User: I'm trying to learn what makes a good binder for a transcriptional regulator, or perhaps one domain of it. Which part of its surface does the binder cover?

Model: Mostly two helical stretches of the target and a loop beside them. One stretch runs from Glu55 to Leu67, the other from Pro88 to Arg99, and the loop spans Trp44 to Leu47. The surface is mixed: Leu47, Leu57, Leu59, Ile89 and Met93 offer nonpolar patches, while Arg63, Arg96 and Arg99 bring positive charge. The structures here are computed models, and every verdict on binding is inferred from them, not measured.

User: These are the sequences I have, the second being a 93-residue helical minibinder.
Target: MIEKASDATARSRWAPAPDQLPGDLTELTGPTQGTVVLPLHLAWSGLRAFDLGDEKLLLGMYRIVLLNGRREDYTCYLDAAQLIAHWPILRKMLGRGVRTVWEDRFAQLQPAAAA
Starting binder: SYKEELRRLKEELESIDKNDEDFEDELLAHYDKIAVFIYRLGVSKEERDKLYKALEDILFSFAEDEDNEDAYEKMEEKLLKFLEKLEKVLDAQ
I'll call the best design so far the incumbent, and each step changes it. The first step is Asp25→Asn/Phe62→His. Asp25, on the binder's second helix, packs against target Trp14, Gly95 and Arg96 and hydrogen-bonds to the backbone of Arg96 and Gly97. Phe62, on the third helix, only grazes target Lys92. Would this pair disrupt binding to the target?

Model: Yes, binding is predicted to be weaker, so the starting design stays the incumbent. The contacts don't explain it well: Asn25 keeps hydrogen bonds to the target's backbone, at Leu94, Arg96 and Gly97, and His62 gains one to the backbone of Lys92. Perhaps losing Asp25's negative charge beside Arg96 matters, but the two mutations came together, so neither can be blamed alone.

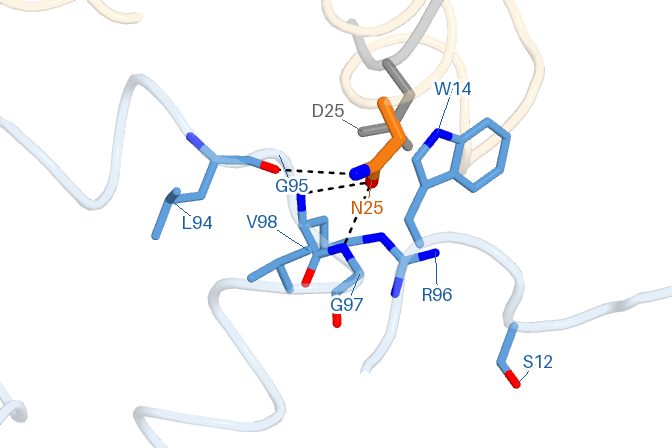
Close-up of Asp25→Asn, with the old side chain gray, the new one orange and target residues, including Trp14, Gly95 and Arg96, blue. Here and below, any dashes link polar atoms that lie close in one sampled model; the text counts only contacts that most of the models share.

User: Next, Asp32→Ser/Tyr39→Glu, both on the second helix. Asp32 forms a salt bridge with target Arg63, and Tyr39 packs on target Ser45 and Gly46. Would the binder bind better or worse?

Model: Neither; the prediction is about the same, and the incumbent stays. Ser32 still hydrogen-bonds to Arg63, and Glu39 hydrogen-bonds to Ser45 while packing against it. Polar contacts probably make up for the lost salt bridge and aromatic ring, at least when the two changes are made together.

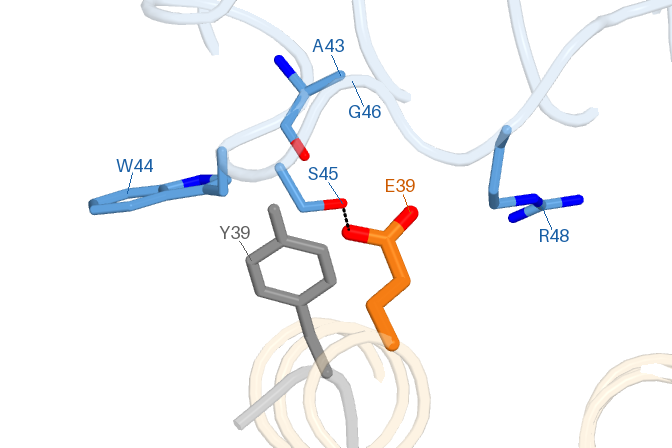
Close-up of Tyr39→Glu near target residues Trp44, Ser45 and Gly46.

User: My supervisor asked me to check Glu56→Leu. Glu56 is on the binder's third helix and makes only slight contact with target Leu47. Is this version a better binder than the incumbent?

Model: Yes, it's the better binder by prediction, and it becomes the incumbent. Leu56 now packs on target Leu57 and Gly60, and its neighbors Tyr52 and Asp49 pick up contact with Leu47. The likely reason is that a nonpolar side chain suits this nonpolar patch better than a charged one.

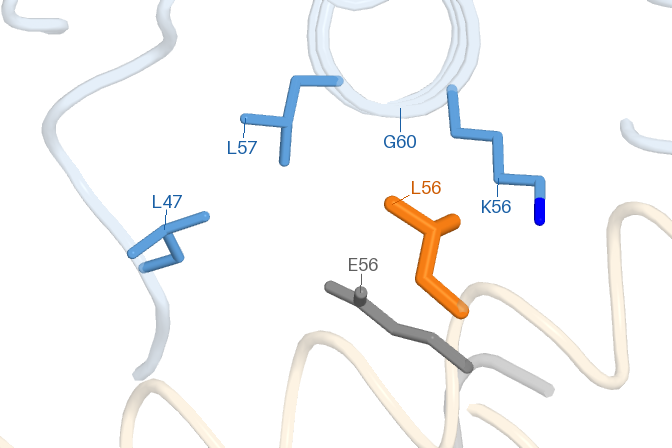
Close-up of Glu56→Leu beside target residues Leu47, Leu57 and Gly60.

User: With Leu56 in place, take Ala63→Gly/Glu64→Lys, at the end of the third helix. Ala63 packs on target Ile89 and Met93, and Glu64 sits at the fringe of Ile89. Would that disrupt binding?

Model: No, the model expects it to enhance binding, so both mutations are carried forward. Gly63 has only light contact with Pro88, Ile89, Lys92 and Met93, while Lys64 packs on Ile89. Nearby, the binder's Leu56 and Asp57 now reach target Lys56, and Phe62 packs on Lys92. A smaller residue at 63 may let the helix settle more comfortably, but this step can't separate the two changes.

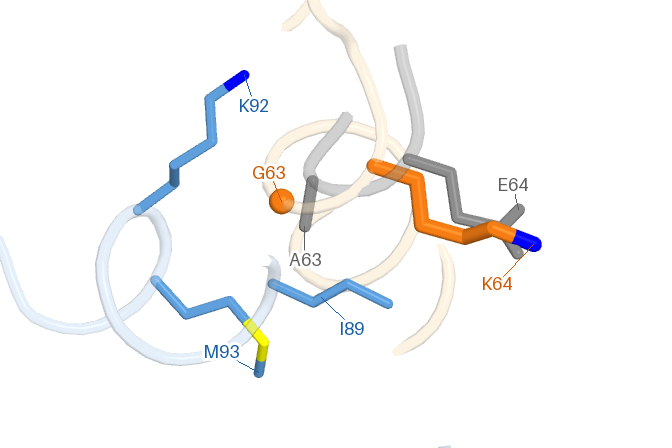
Close-up of Ala63→Gly and Glu64→Lys against target residues Ile89, Lys92 and Met93.

User: What about Ala29→Glu? Ala29, on the second helix, just brushes target Trp14. Better or worse than the new incumbent?

Model: Similar, according to the prediction, so the incumbent is unchanged. Glu29 forms a salt bridge with target Arg13, as opposite charges can, yet no benefit shows. The contacts don't say why.

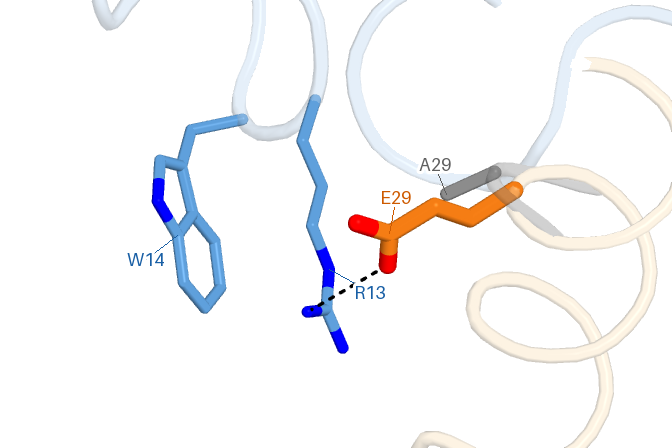
Close-up of Ala29→Glu with target residues Arg13 and Trp14.

User: Phe62 now packs on target Lys92. I've been asked whether Phe62→Met, tried alone, beats the incumbent. Does it?

Model: No, they're predicted to be on par, and Phe62 stays. Met62 still packs on Lys92 and adds a hydrogen bond to it through its own backbone. Elsewhere, Asp25 gains a salt bridge with target Arg96 while Glu24 loses its own with Arg99. One nonpolar side chain probably stands in for the other here.

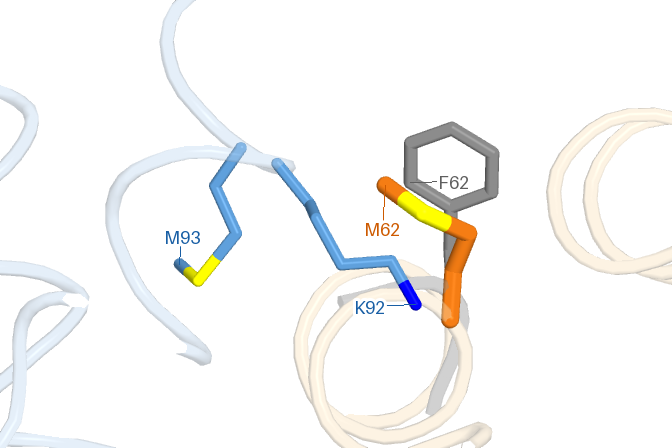
Close-up of Phe62→Met near target residues Lys92 and Met93.

User: Then Ala54→Arg/Glu84→Asp, on the third and fourth helices. Neither old residue has a steady contact with the target. Would binding be disrupted?

Model: No, predicted binding looks undisturbed, and the incumbent stays. Arg54 and Asp84 don't reach the target steadily either, which probably explains the lack of effect.

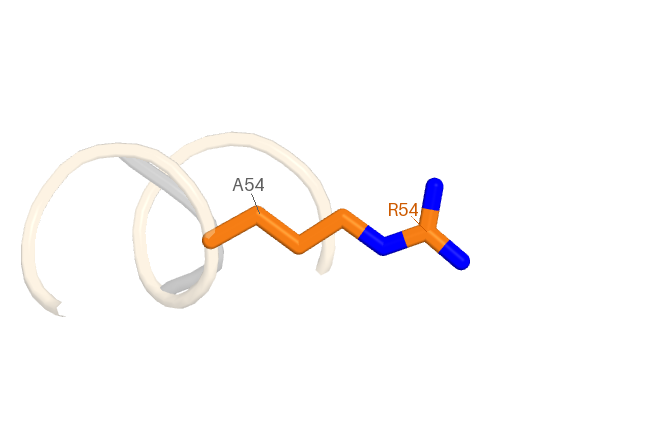
Close-up of Ala54→Arg, with no target residue close enough to be drawn.

User: Asp17 sits in a loop, also without a steady target contact. Would the binder do better or worse with Asp17→Ser?

Model: About the same, the model suggests, so Asp17 remains. Ser17 makes no steady contact either. A few contacts do appear elsewhere, including a salt bridge from the binder's Asp25 to target Arg96, but they bring no predicted gain.

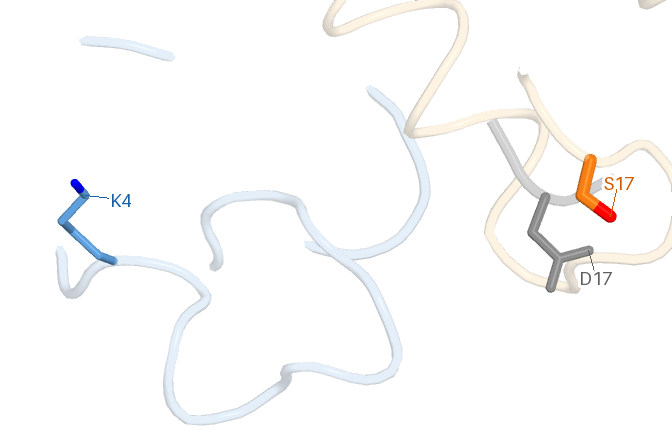
Close-up of Asp17→Ser, with target residue Lys4 drawn.

User: Here's another to check: Glu66→Leu, in the loop after the third helix. Glu66 is barely in reach of target Lys92. Is the Leu version the better binder?

Model: No, the two are predicted to be level, and the incumbent holds. Leu66 touches Lys92 just as lightly. With so little contact before or after, the side chain's charge probably counts for little.

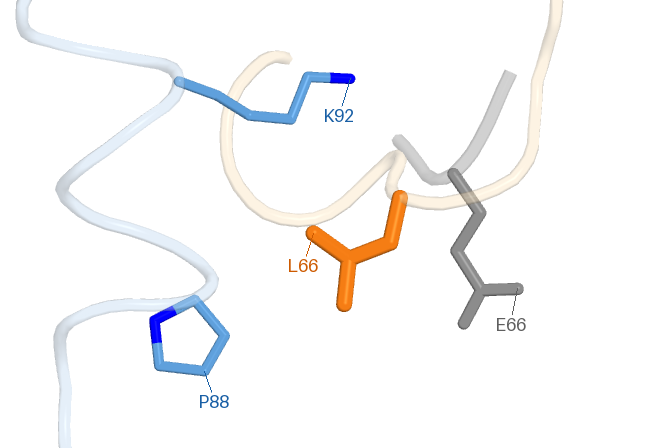
Close-up of Glu66→Leu near target residues Pro88 and Lys92.

User: Tyr52, on the third helix, packs on target Leu47. Would Tyr52→Lys disrupt binding?

Model: Yes, it's predicted to bind less well, so Tyr52 stays. Lys52 isn't short of contacts: it hydrogen-bonds to the backbone of target Ser45 and packs on Gly46 and Leu47. What it lacks is an aromatic ring, and that may be the cost beside nonpolar Leu47.

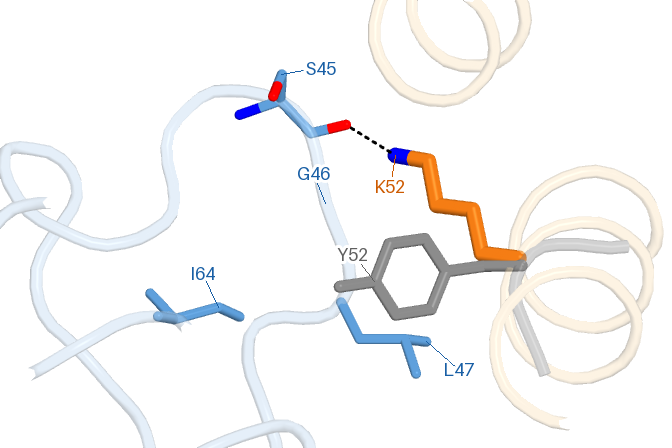
Close-up of Tyr52→Lys near target residues Ser45, Gly46 and Leu47.

User: Now Glu21→Gln/Leu59→Tyr. Glu21, in a loop, hydrogen-bonds to target Arg96 through its own backbone. Leu59, on the third helix, packs on target Arg63 and Met93. Better or worse?

Model: Much worse, by prediction, and the incumbent stands. The whole binder shifts on the target. Gln21 now hardly meets Arg96, and Tyr59 has no steady contact at all. The bulkier, more polar Tyr may fit poorly where Leu59 packed, but Gln21 changed too, so the blame can't be assigned from this step.

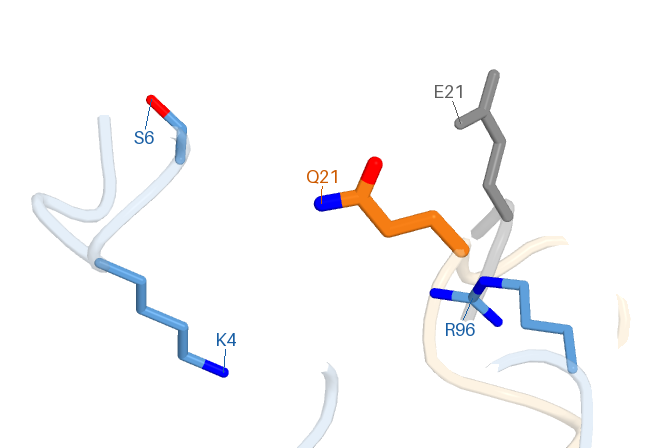
Close-up of Glu21→Gln with target residues Lys4, Ser6 and Arg96.

User: Then consider position 21 by itself, with Glu21→Asp. The old residue has that same backbone hydrogen bond to target Arg96. Does this version beat the incumbent?

Model: No, it's predicted to be on par, so Glu21 is kept. Asp21 makes the same backbone hydrogen bond to Arg96. It also keeps the negative charge, which probably makes this a mild swap. It doesn't tell us what Gln21 would do alone.

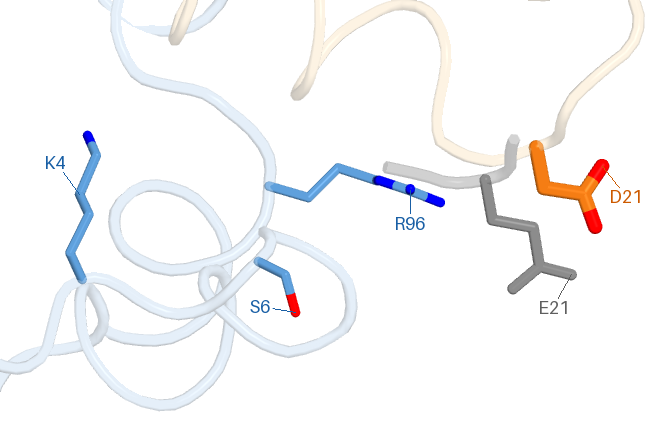
Close-up of Glu21→Asp with target residues Lys4, Ser6 and Arg96.

User: Tyr39 still packs on target Ser45 and Gly46. Would Tyr39→Ser disrupt binding?

Model: No, binding looks undisturbed in the prediction, and the incumbent doesn't change. Ser39 packs on Ser45 and hydrogen-bonds to its backbone. As with Glu39 earlier, a polar contact probably compensates for the missing ring.

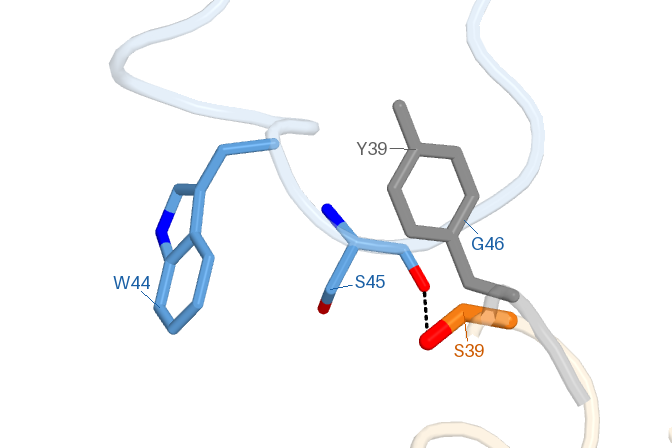
Close-up of Tyr39→Ser near target residues Trp44, Ser45 and Gly46.

User: Val36, on the second helix, lies at the margin of target Trp44. How would the binder fare with Val36→Lys, better or worse?

Model: Neither, as far as the model can tell, so Val36 stays. Lys36 packs more fully on Trp44, probably because its chain is longer, but the added contact brings no predicted improvement.

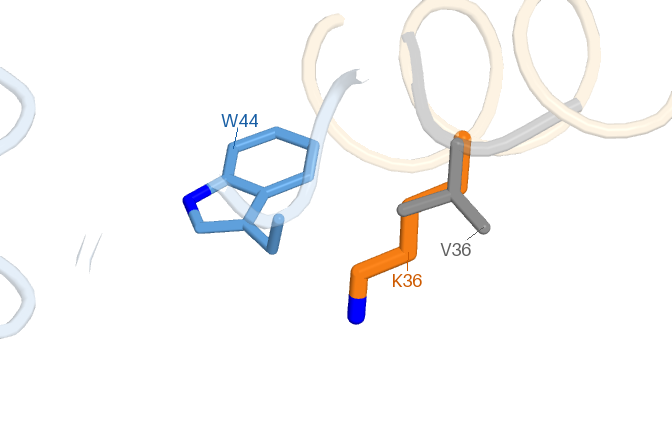
Close-up of Val36→Lys beside target residue Trp44.

User: Phe60, on the third helix, packs on target Glu55, Lys56, Leu59 and Ile89. That looks like an important residue, so my supervisor wants to know: is Phe60→Arg a better binder than the incumbent?

Model: No, they're predicted to be equals, and Phe60 remains. Arg60 forms a salt bridge with Glu55 and still packs on Lys56 and Leu59, though contact with Ile89 goes. The new charge pairing probably offsets the lost nonpolar packing.

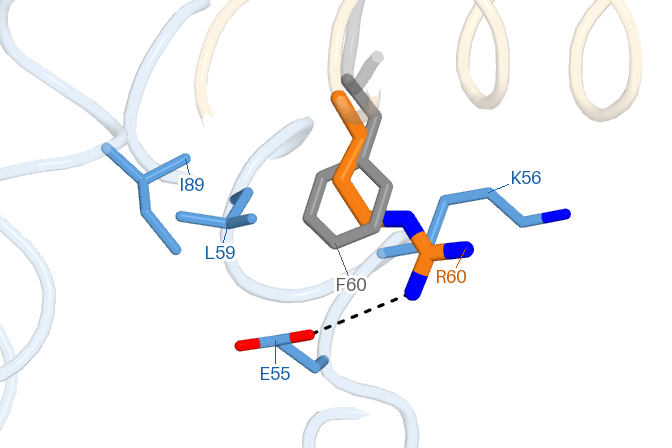
Close-up of Phe60→Arg among target residues Glu55, Lys56, Leu59 and Ile89.

User: Lys64, which came in with Gly63, packs on target Ile89. Would Lys64→Leu disrupt binding?

Model: No, predicted binding holds steady, and so does the incumbent. Leu64 packs on Ile89 as well. It seems position 64 can do its job here without a positive charge.

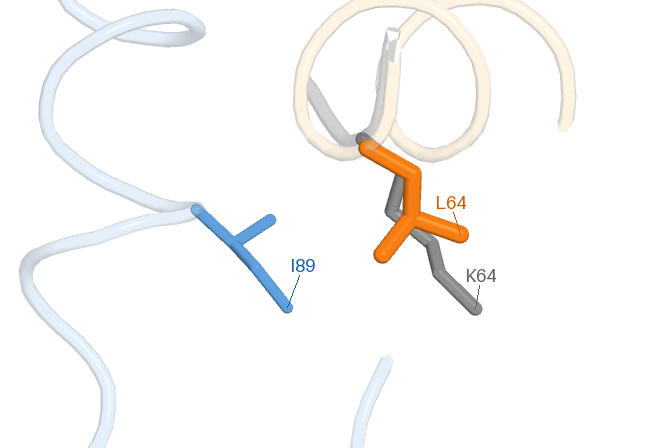
Close-up of Lys64→Leu against target residue Ile89.

User: How about Lys45→Glu/Phe60→Val? Lys45, on the third helix, has no steady target contact, and Phe60 has the four contacts I listed before. Better or worse?

Model: It should be similar, on the model's evidence, so neither mutation is adopted. Glu45 still makes no steady contact. Val60 keeps its packing on Lys56 and Leu59 but no longer reaches Glu55 or Ile89, as expected of a smaller side chain. Here too, position 60 appears forgiving.

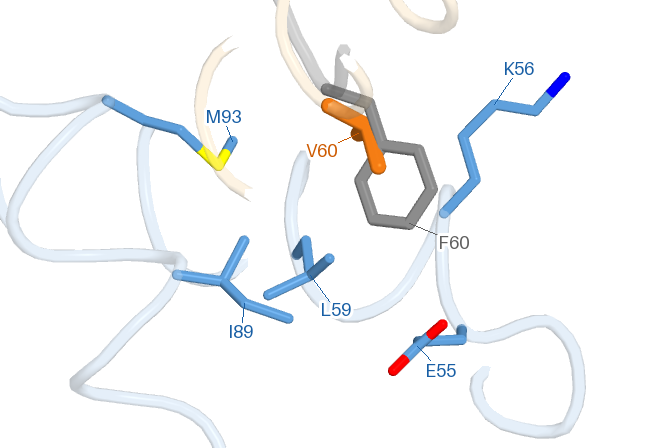
Close-up of Phe60→Val among target residues Glu55, Lys56, Leu59 and Ile89.

User: Gly63 touches target Pro88, Ile89, Lys92 and Met93 only lightly, so there might be room to fill. Is Gly63→Ile the better binder?

Model: No, it's predicted to be a far poorer one, and Gly63 stays. Ile63 does pack on Lys92 and Met93, but neighboring binder residues lose out: Leu56 comes off target Leu57, Asp57 off Lys56, and Leu59 off Met93. The likely reason is bulk, with the larger side chain costing more contact around it than it adds.

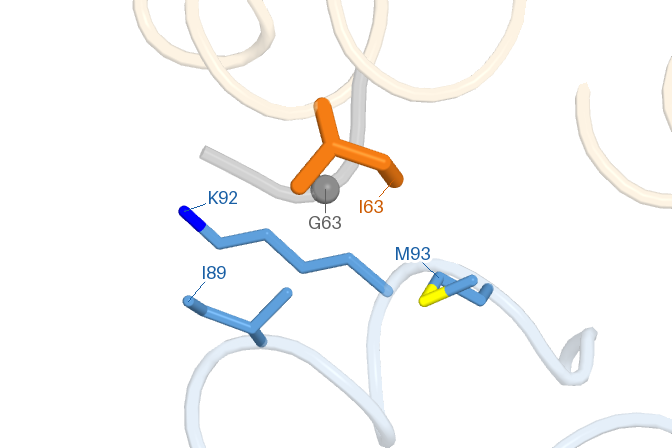
Close-up of Gly63→Ile against target residues Ile89, Lys92 and Met93.

User: Back to Tyr52 and its packing on target Leu47. Would Tyr52→Trp disrupt binding?

Model: No, binding is predicted to be about the same, and the incumbent keeps Tyr52. Trp52 packs on Gly46, Leu47, Phe50 and Ile64, while Glu21's backbone hydrogen bond to Arg96 is lost. Trp is also aromatic, which fits the idea that a ring is useful here, though the wider contact earns nothing extra.

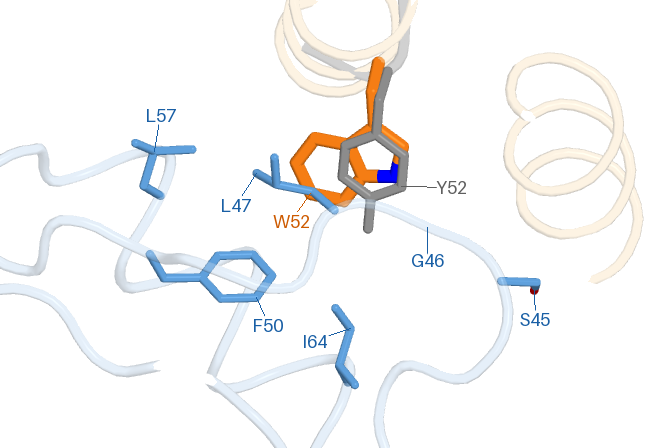
Close-up of Tyr52→Trp near target residues Gly46, Leu47, Phe50 and Ile64.

User: So which design comes out on top, and what does this target want from a binder?

Model: The best design is the starting binder with Glu56→Leu, Ala63→Gly and Glu64→Lys, and it's predicted to bind better than the start.
Final binder: SYKEELRRLKEELESIDKNDEDFEDELLAHYDKIAVFIYRLGVSKEERDKLYKALLDILFSFGKDEDNEDAYEKMEEKLLKFLEKLEKVLDAQ

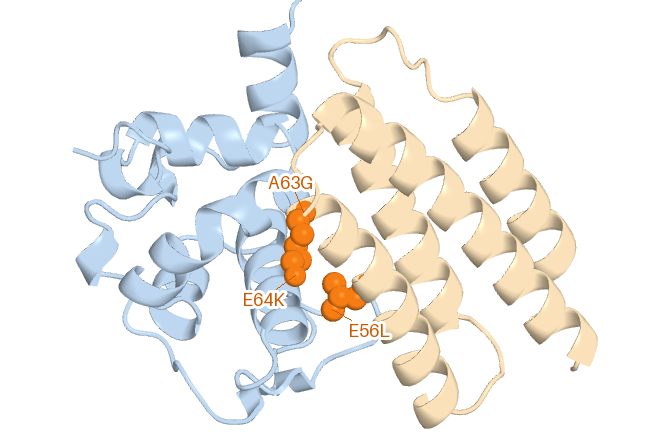
The whole final complex, with the target pale blue, the binder pale orange and the side chains that differ from the start as orange spheres.

The predictions favor a third helix that lies close to the target. Position 56 wants a nonpolar side chain against target Leu57 and Gly60; that is the clearest gain, since the mutation was made alone. Position 63 wants something small: Ile is strongly disfavored, although Gly's edge over Ala can't be separated from the change at 64. Position 52 favors an aromatic residue near target Leu47, with Tyr and Trp level and Lys worse. Leu59, packed on target Arg63 and Met93, is best left alone, though the evidence against Tyr there is shared with Gln21.

The second helix and the loop before it supply negative charge to the target's arginines. In the final model, Asp22 pairs with Arg96, Glu24 with Arg99 and Asp32 with Arg63. Keeping Asp25 is the cautious choice, since its change to Asn came with a loss, but alongside another mutation. Asp32 may be less strict, as Ser was tolerated there in a pair.

Other positions give more freedom. Position 60 accepts Phe, Arg or Val, 39 accepts Tyr, Ser or Glu, 64 accepts Lys or Leu, and 62 accepts Phe or Met, all with little predicted difference, though some of those swaps came in pairs. What to avoid is bulk at 63, charge in place of the ring at 52, and the assumption that an added contact means stronger binding: Glu29, Lys36 and Trp52 all gained contacts without any predicted benefit.